Client: The target is a DUF370 domain-containing protein from Bacillota: MYLHLGGDRLVLLSQVVAIMEAGSSAMRAYAARAEAEGKLDPCRDGQVHAYVVTRDRVYASAISAATLQRRAVLAGRGLLNEG

The starting antibody Fv, numbered sequentially along each chain, is: VH: EVQLQQSGPELVQPGASVKISCKTSGYTLNIYFMHWVKQSHGKSLEWIGGIGLDVDVTSYKQSFKDKATLTVDKSSSTAYMELNSLTSEDSAVYYCATTPYEYWGQGTLVTVSA VL: DILLTQSPAILSVSPGERVSFSCRASQSVDNRLHWFQQRINGSPRLLIEYASRLLSGIPSRFSGSGSGTDFTLTINSVESEDIADYYCQQSYSGVRTFGSGTKLEIK

Modelled complex:
């Protein structure tokens, strides 16, 4: 099961630790430290609205945290991939 | 669009210090680090170090830890690199660049006269 | 530090030819390998990020491939405007490194 991040980017749902809304100073600091360690996968699709945290990487997404969280729930139940 | 404007060329004496500036305009939430890169005439690019724009993180290539000092003035959106104890080996063009999204300054020529 | 070895140092080709640039890392850098173009008197310009992601505004004749230790930048049909130095750079570790570069010449 995959979570779609936009811009042809995918993550295995089983690797997702958290989905965080962008914009807080705490999230900016977290993303900056991930970038410093070579772990940030940046978004080029527009303004960043969310970060998807995995064990190995932090993925920036132009898709809202709420939408990504819903997609993760639906993918975990097999509903998102019924197409 | 993000633009990086570097301070002008420097002609300095051996043993002196120089401080190069890199001013950011068009800043966005998505840019986290300013990096500095050395390019001696006719040679490859060499990463010096990087500094967080909004976080207290600074890293250096080991060979530059005693040569370069990176700072940021957040109020003016300006990053600085100070090079100390200059020798002819320090003569180069120095670039600032952001990550992610790799916006680059125009370069600052430093010439250390004999 | 992760060493990036670029070969050859100079590529000399005719217009319209296909050319490939090699970059080899001393250890795996996953897909955290990026390609830059630098024309004479210019700043470096990012062409490809994360091994294969072509940046908007870069001609489609440019492509990148590879993962781990072996990476290739390809220009399908070389044009005169492609005369430049080409560098690979890794962002896998906190200490970033560049390759020594490959100079592209057009005959």
């Amino acid at each position: 099961m995959y979570l779609h991040l936009g811009g042809d980017r995918l993550v295995l749902l089983s690797q997702v630790v958290a989905i965080m809304e962008a914009g807080s100073s705490a999230m900016r600091a977290y993303a900056a430290r991930a970038e410093a360690e070579g772990k940030l996968d940046p978004c080029r699709d527009g303004q960043v609205h969310a970060y998807v945290v995995t064990r190995d990487r932090v993925y920036a997404s132009a898709i809202s945290a709420a939408t990504l969280q819903r997609r993760a729930v639906l993918a975990g139940r097999g509903l998102l991939n019924e197409g | 669009e993000v633009q990086l404007q570097q301070s002008g060329p420097e002609l300095v004496q051996p043993g002196a210090s120089v401080k190069i500036s890199c001013k950011t305009s068009g800043y966005t939430l998505n840019i986290y680090f300013m990096h500095w890169v050395k390019q001696s005439h006719g040679k490859s690019l060499e990463w010096i170090g990087g500094i967080g724009l909004d976080v207290d993180v600074t890293s250096y290539k080991q060979s530059f830890k005693d040569k370069a000092t990176l700072t940021v003035d957040k109020s003016s959106s300006t990053a600085y690199m100070e090079l100390n104890s200059l020798t002819s080996e320090d003569s180069a063009v120095y670039y600032c660049a952001t990550t992610p999204y790799e916006y680059w300054g125009q370069g600052t020529l430093v010439t250390v006269s004999a | 530090d992760i060493l990036l070895t670029q070969s050859p140092a100079i590529l000399s080709v005719s217009p319209g030819e296909r050319v490939s640039f090699s970059c080899r890392a001393s250890q795996s850098v996953d897909n955290r390998l990026h390609w830059f173009q630098q024309r004479i008197n210019g700043s470096p310009r990012l062409l490809i990020e994360y091994a294969s992601r072509l940046l908007s505004g870069i001609p489609s004749r440019f492509s990148g491939s590879g993962s781990g230790t072996d990476f290739t930048l390809t220009i399908n049909s070389v044009e005169s405007e492609d005369i430049a130095d080409y560098y690979c750079q890794q962002s896998y570790s906190g200490v970033r490194t560049f390759g020594s570069g490959t100079k592209l010449e057009i005959k």

Consultant: All structures and binding effects discussed here are predicted rather than measured.

Client: What does heavy-chain F33L/T99Y do? F33 in CDR-H1 rests on target A32, E35 and A36, while T99 in CDR-H3 hydrogen-bonds to E35.

Consultant: It gives a predicted gain and becomes the incumbent, the design to build on. L33 adds a backbone hydrogen bond to target E35, while Y99 touches E35 and P42 and bonds to the L40 backbone. Leucine may fit the helix better, but neither edit is isolated.

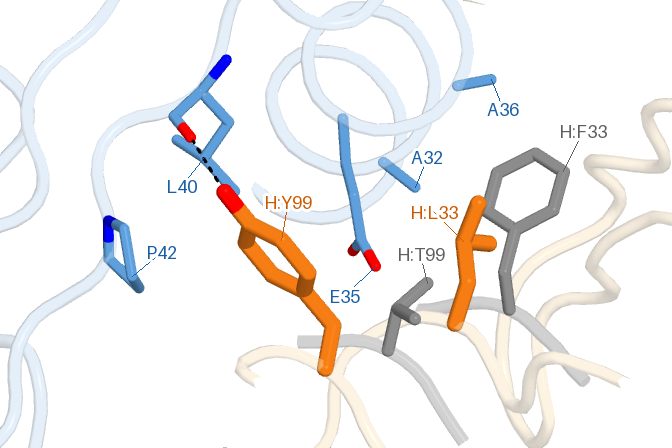
Heavy-chain F33L/T99Y near target E35, A36 and P42, with old side chains gray, new ones orange and target residues blue. The close-ups each come from a single predicted structure, whose polar contacts are dashed; the description keeps to bonds found in a majority of the models.

Client: And heavy-chain L29F with light-chain R53T? L29 grazes target Q47, and R53 lies against the similarly charged target R9.

Consultant: That variant is a poorer predicted binder. Neither replacement holds a steady contact, and heavy-chain D54 loses its salt bridge to target R28, perhaps outweighing any relief from repulsion.

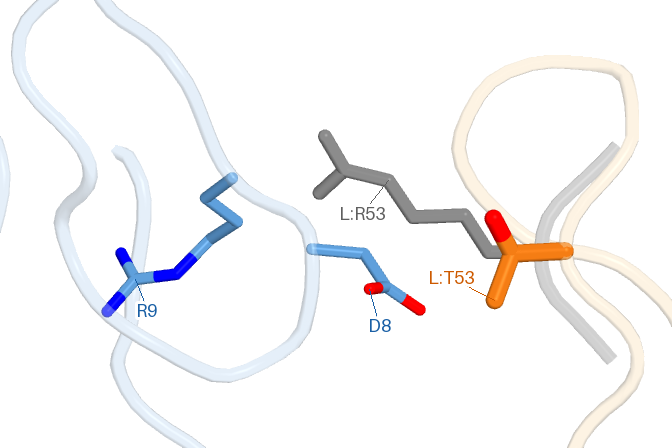
Light-chain R53T beside target D8 and R9.

Client: What about light-chain Y50W/G94K? Y50 in CDR-L2 meets target D41 and P42, and G94 in CDR-L3 bonds backbone to backbone with E37.

Consultant: The pair is predicted to be helpful and joins the incumbent. Those contacts persist, and K94 also leans on target E37. Lysine plausibly suits that acidic neighbor, though the broader tryptophan may contribute.

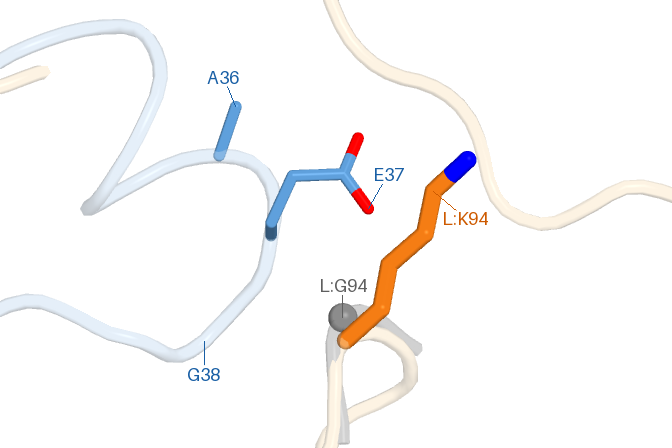
Light-chain G94K near target A36, E37 and G38.

Client: Suppose heavy-chain L33F restores phenylalanine, where leucine contacts target A32, E35 and A36?

Consultant: The predicted loss is large. F33 still touches E35 and A36, but gives up A32 and the backbone hydrogen bond. This lone edit suggests that a ring fits badly against the helix.

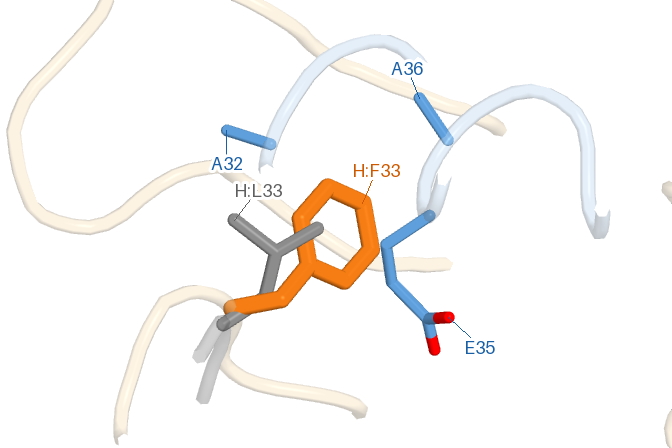
Heavy-chain L33F against target A32, E35 and A36.

Client: How does heavy-chain P100Q fare? This CDR-H3 proline sits against target P42.

Consultant: It is superior by the score and is carried forward. The pose shifts, and Q100 contacts target E35, L40 and P42, hydrogen-bonding to the L40 backbone and, through its own backbone, to R44. Glutamine's reach and hydrogen-bond donors, which proline lacks, probably help. Heavy-chain Y99 meanwhile trades its L40 bond for a backbone bond to R44.

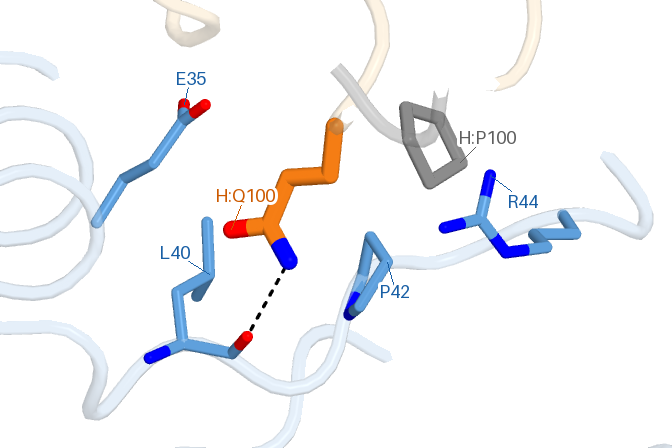
Heavy-chain P100Q among target E35, L40, P42 and R44.

Client: What of heavy-chain Y32I with light-chain R96I? Y32 touches target L40 and P42 and bonds to the C43 backbone; R96 bonds to the E35 and A36 backbones.

Consultant: Together they are predicted to be harmful. I32 meets target A31 and A32 instead, and I96 finds no lasting partner. Neither side chain can hydrogen-bond, so either may be responsible.

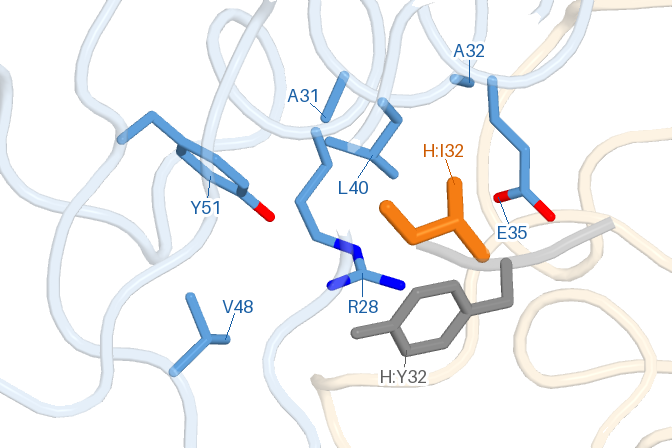
Heavy-chain Y32I near target A31, A32 and L40.

Client: And light-chain K94Y/R96H, where K94 touches target E37 and R96 holds the E35 and A36 backbones?

Consultant: This is inferior by the score. Y94 moves to target A36, and H96 makes no stable contact. Histidine may be too short to replace arginine, although removing lysine could also matter.

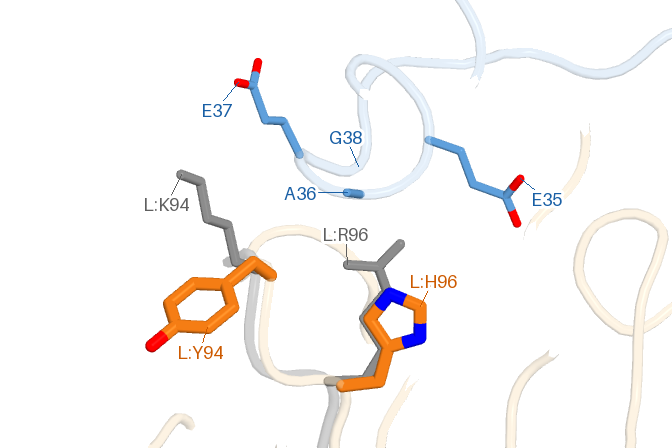
Light-chain K94Y/R96H beside target E35 through G38.

Client: Light-chain R32, in CDR-L1, hydrogen-bonds to the backbones of target G38 and D56. What happens with R32W?

Consultant: A predicted loss follows. W32 spreads over target G38, K39, D56 and R57 without those bonds, and the salt bridge from heavy-chain D54 disappears. Extra packing seems a poor substitute for polar interactions here.

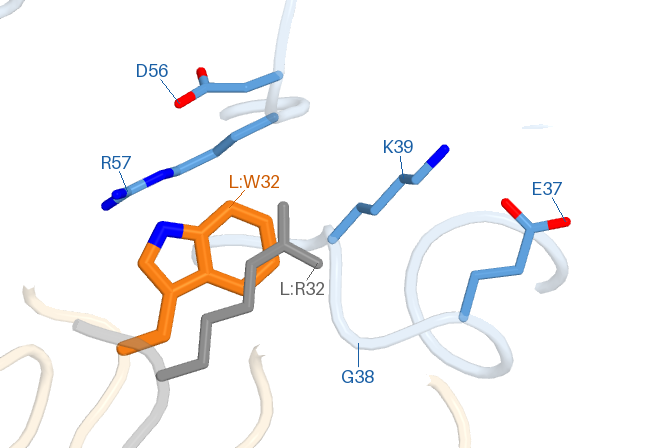
Light-chain R32W among target G38, K39, D56 and R57.

Client: How about heavy-chain Y99F with light-chain S91R? The Y99 backbone bonds to target R44, and S91 skims E37 and G38.

Consultant: They are predicted to be harmless, with no gain, so the incumbent stays. F99 keeps the bond and touches target C43 and R44, while R91 remains peripheral. The tyrosine hydroxyl appears dispensable in this pose.

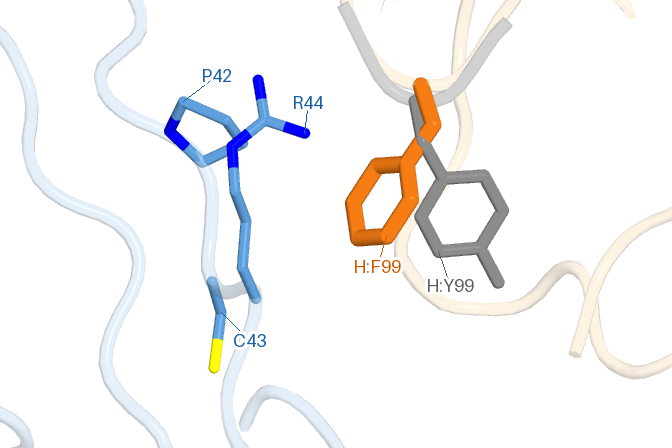
Heavy-chain Y99F near target P42, C43 and R44.

Client: And heavy-chain D54Q/Q100F? D54 in CDR-H2 forms a salt bridge with target R28, and Q100 engages E35, L40, P42 and R44.

Consultant: The variant is a far poorer predicted binder. Q54 loses the bridge, and F100 keeps the other partners but loses L40. A ring cannot supply glutamine's side-chain hydrogen bond, which may compound the missing charge pair.

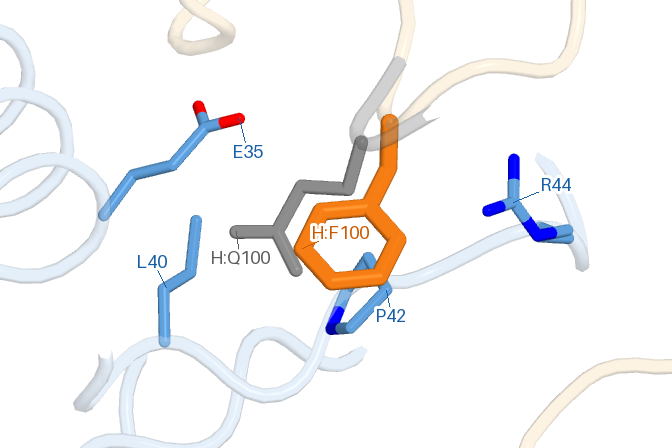
Heavy-chain Q100F among target E35, L40, P42 and R44.

Client: What comes of heavy-chain Y32N with light-chain W50Y? Y32 contacts target L40, P42 and C43, while W50 meets D41 and R57.

Consultant: They bring a predicted loss. N32 touches only target A32, Y50 exchanges R57 for P42, and light-chain R32 loses its bonds to the target backbone. Smaller side chains may cover these loops less well.

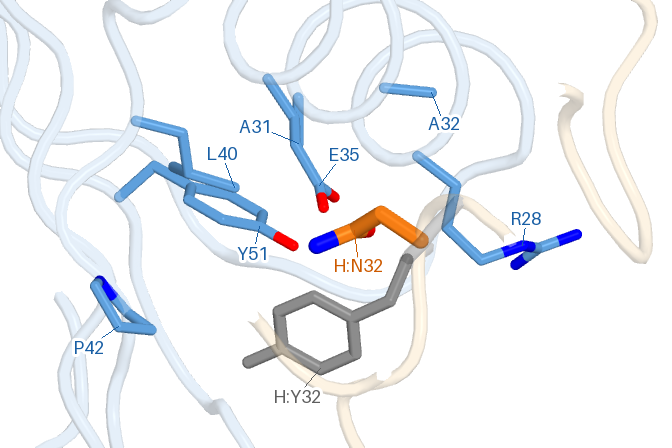
Heavy-chain Y32N near target A32, L40 and P42.

Client: And heavy-chain I31N with light-chain R96Q? I31 leans on target R28, and R96 bonds to the E35 and A36 backbones.

Consultant: By the score, that is inferior. N31 contacts target V48 instead, and Q96 only brushes E35. Losing arginine's hydrogen bonds at the helix end is again a plausible cause, though not an isolated one.

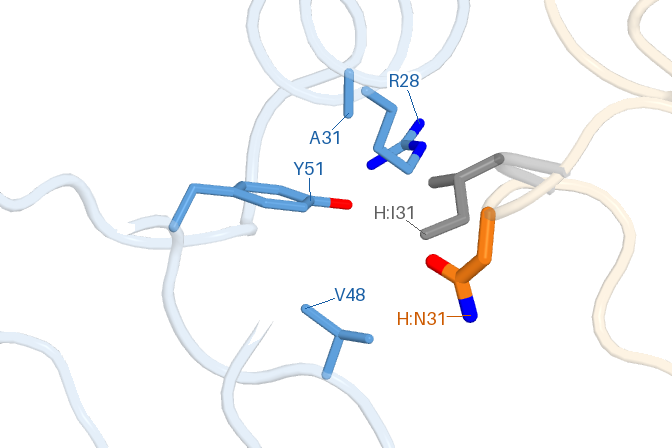
Heavy-chain I31N near target R28 and V48.

Client: What if heavy-chain L33Y accompanies light-chain W50Y? L33 sits on target E35 and A36, and W50 on D41 and R57.

Consultant: That is predicted to be very harmful. Y33 lacks leucine's backbone bond to target E35, Y50 meets D41 and P42, and heavy-chain Q100 loses its L40 bond. The resemblance to heavy-chain L33F points toward the ring at 33.

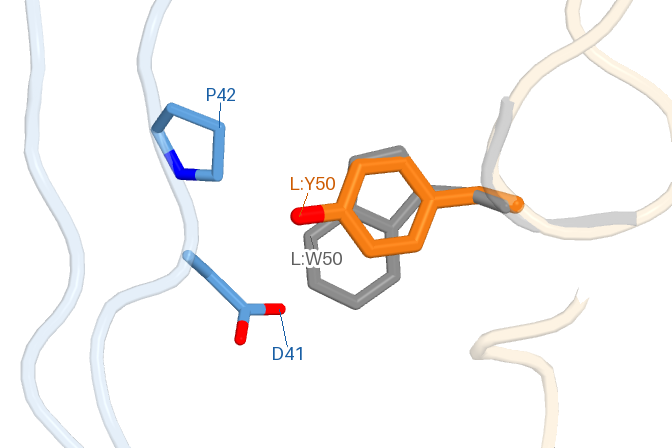
Light-chain W50Y beside target D41 and P42, with the old binder overlaid on the new pose.

Client: How does heavy-chain Y32F do with light-chain L55I? Y32 contacts target L40, P42 and C43, while L55 hardly reaches R44.

Consultant: Predicted binding is essentially unchanged, and neither edit is kept. F32 nestles among target R28, A31, A32, L40 and Y51, and I55 touches R44. At heavy-chain 32, the ring seems more important than the hydroxyl.

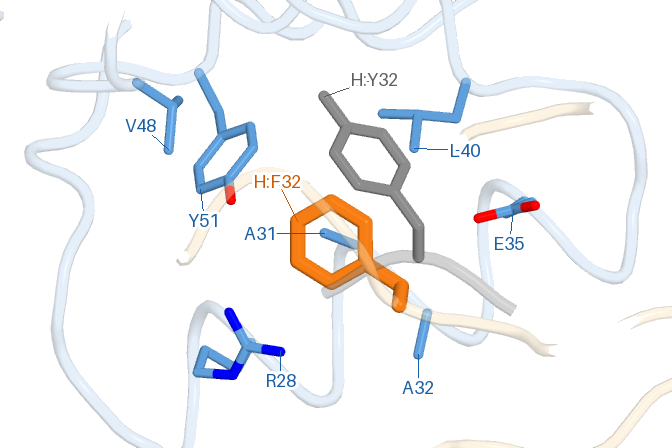
Heavy-chain Y32F among target R28, A31, A32, L40 and Y51.

Client: And heavy-chain Y99D with light-chain R32N? Y99 bonds to target R44, and R32 to the G38 and D56 backbones.

Consultant: The result is a poorer predicted binder. D99 puts negative charge beside target E35, N32 retains only the G38 bond, and heavy-chain Q100 loses its bonds to L40 and R44. Repulsion may be unsettling CDR-H3.

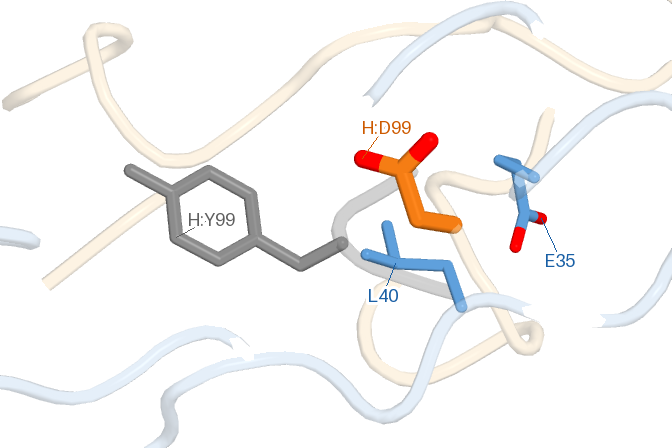
Heavy-chain Y99D near target E35 and L40.

Client: What about heavy-chain D54N with light-chain R32D? D54 pairs with target R28, and R32 holds G38 and D56.

Consultant: It is about level by the score, so the incumbent stands. N54 loses its salt bridge, while D32 forms bridges with target K39 and R57. The effects may cancel, or both may be small.

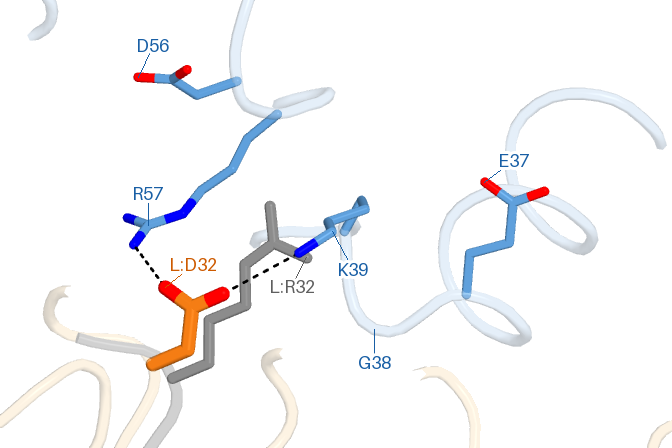
Light-chain R32D near target K39, D56 and R57.

Client: And light-chain R32L/L55I, with R32 bonded to target G38 and D56, and L55 just grazing R44?

Consultant: Those edits give a predicted loss. L32 only skims target G38 and R57, while I55 rests on R44. Since L55I is tolerated in another pairing, the nonpolar residue at 32 is the likelier cause.

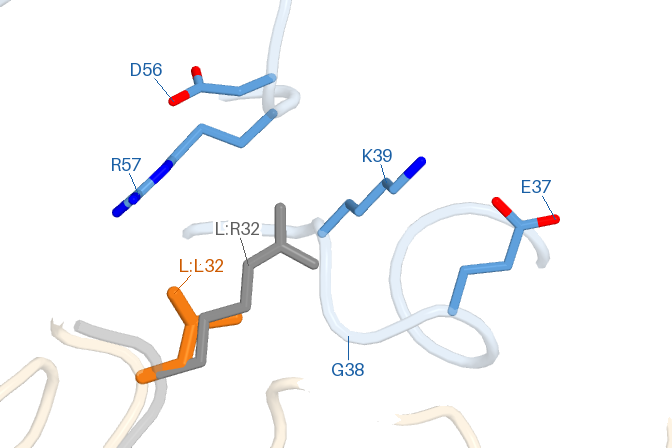
Light-chain R32L near target G38, D56 and R57.

Client: Which design comes out best overall?

Consultant: The incumbent with heavy-chain F33L/T99Y/P100Q and light-chain Y50W/G94K is a far better predicted binder than the start, and its interface is confidently modelled.

Its sequence is: VH: EVQLQQSGPELVQPGASVKISCKTSGYTLNIYLMHWVKQSHGKSLEWIGGIGLDVDVTSYKQSFKDKATLTVDKSSSTAYMELNSLTSEDSAVYYCATYQYEYWGQGTLVTVSA VL: DILLTQSPAILSVSPGERVSFSCRASQSVDNRLHWFQQRINGSPRLLIEWASRLLSGIPSRFSGSGSGTDFTLTINSVESEDIADYYCQQSYSKVRTFGSGTKLEIK

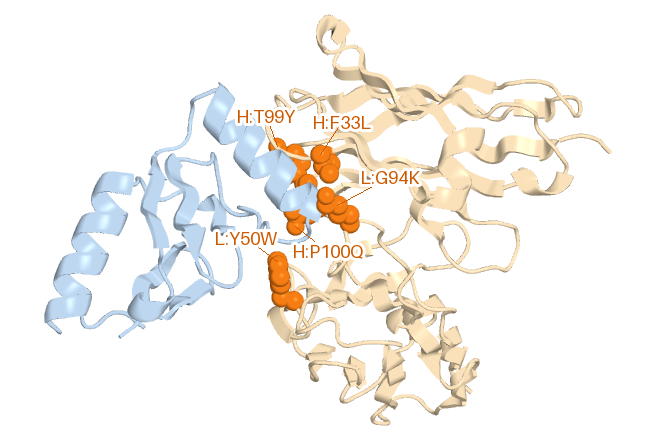
The final complex, with the target pale blue, the binder pale orange and side chains that differ from the start as orange spheres.

Client: What does this target want from a binder?

Consultant: The predictions favor a close fit to the target helix around E35 and hydrogen bonds to the backbone of the following loop. The clearest preferences are heavy-chain L33 and Q100, each supported by a single edit. Paired edits suggest keeping an aromatic ring at heavy-chain 32, tyrosine or phenylalanine at heavy-chain 99, and arginine at light-chain 96.

Light-chain 32 appears to suit a charged residue, either arginine for the target backbone or possibly aspartate for K39 and R57. Light-chain W50 and K94 are favored as a pair, and heavy-chain D54 complements target R28, though it may be replaceable. The predictions argue against rings at heavy-chain 33 and hydrophobic residues at light-chain 32 and, less directly, against phenylalanine at heavy-chain 100 or an acid at heavy-chain 99.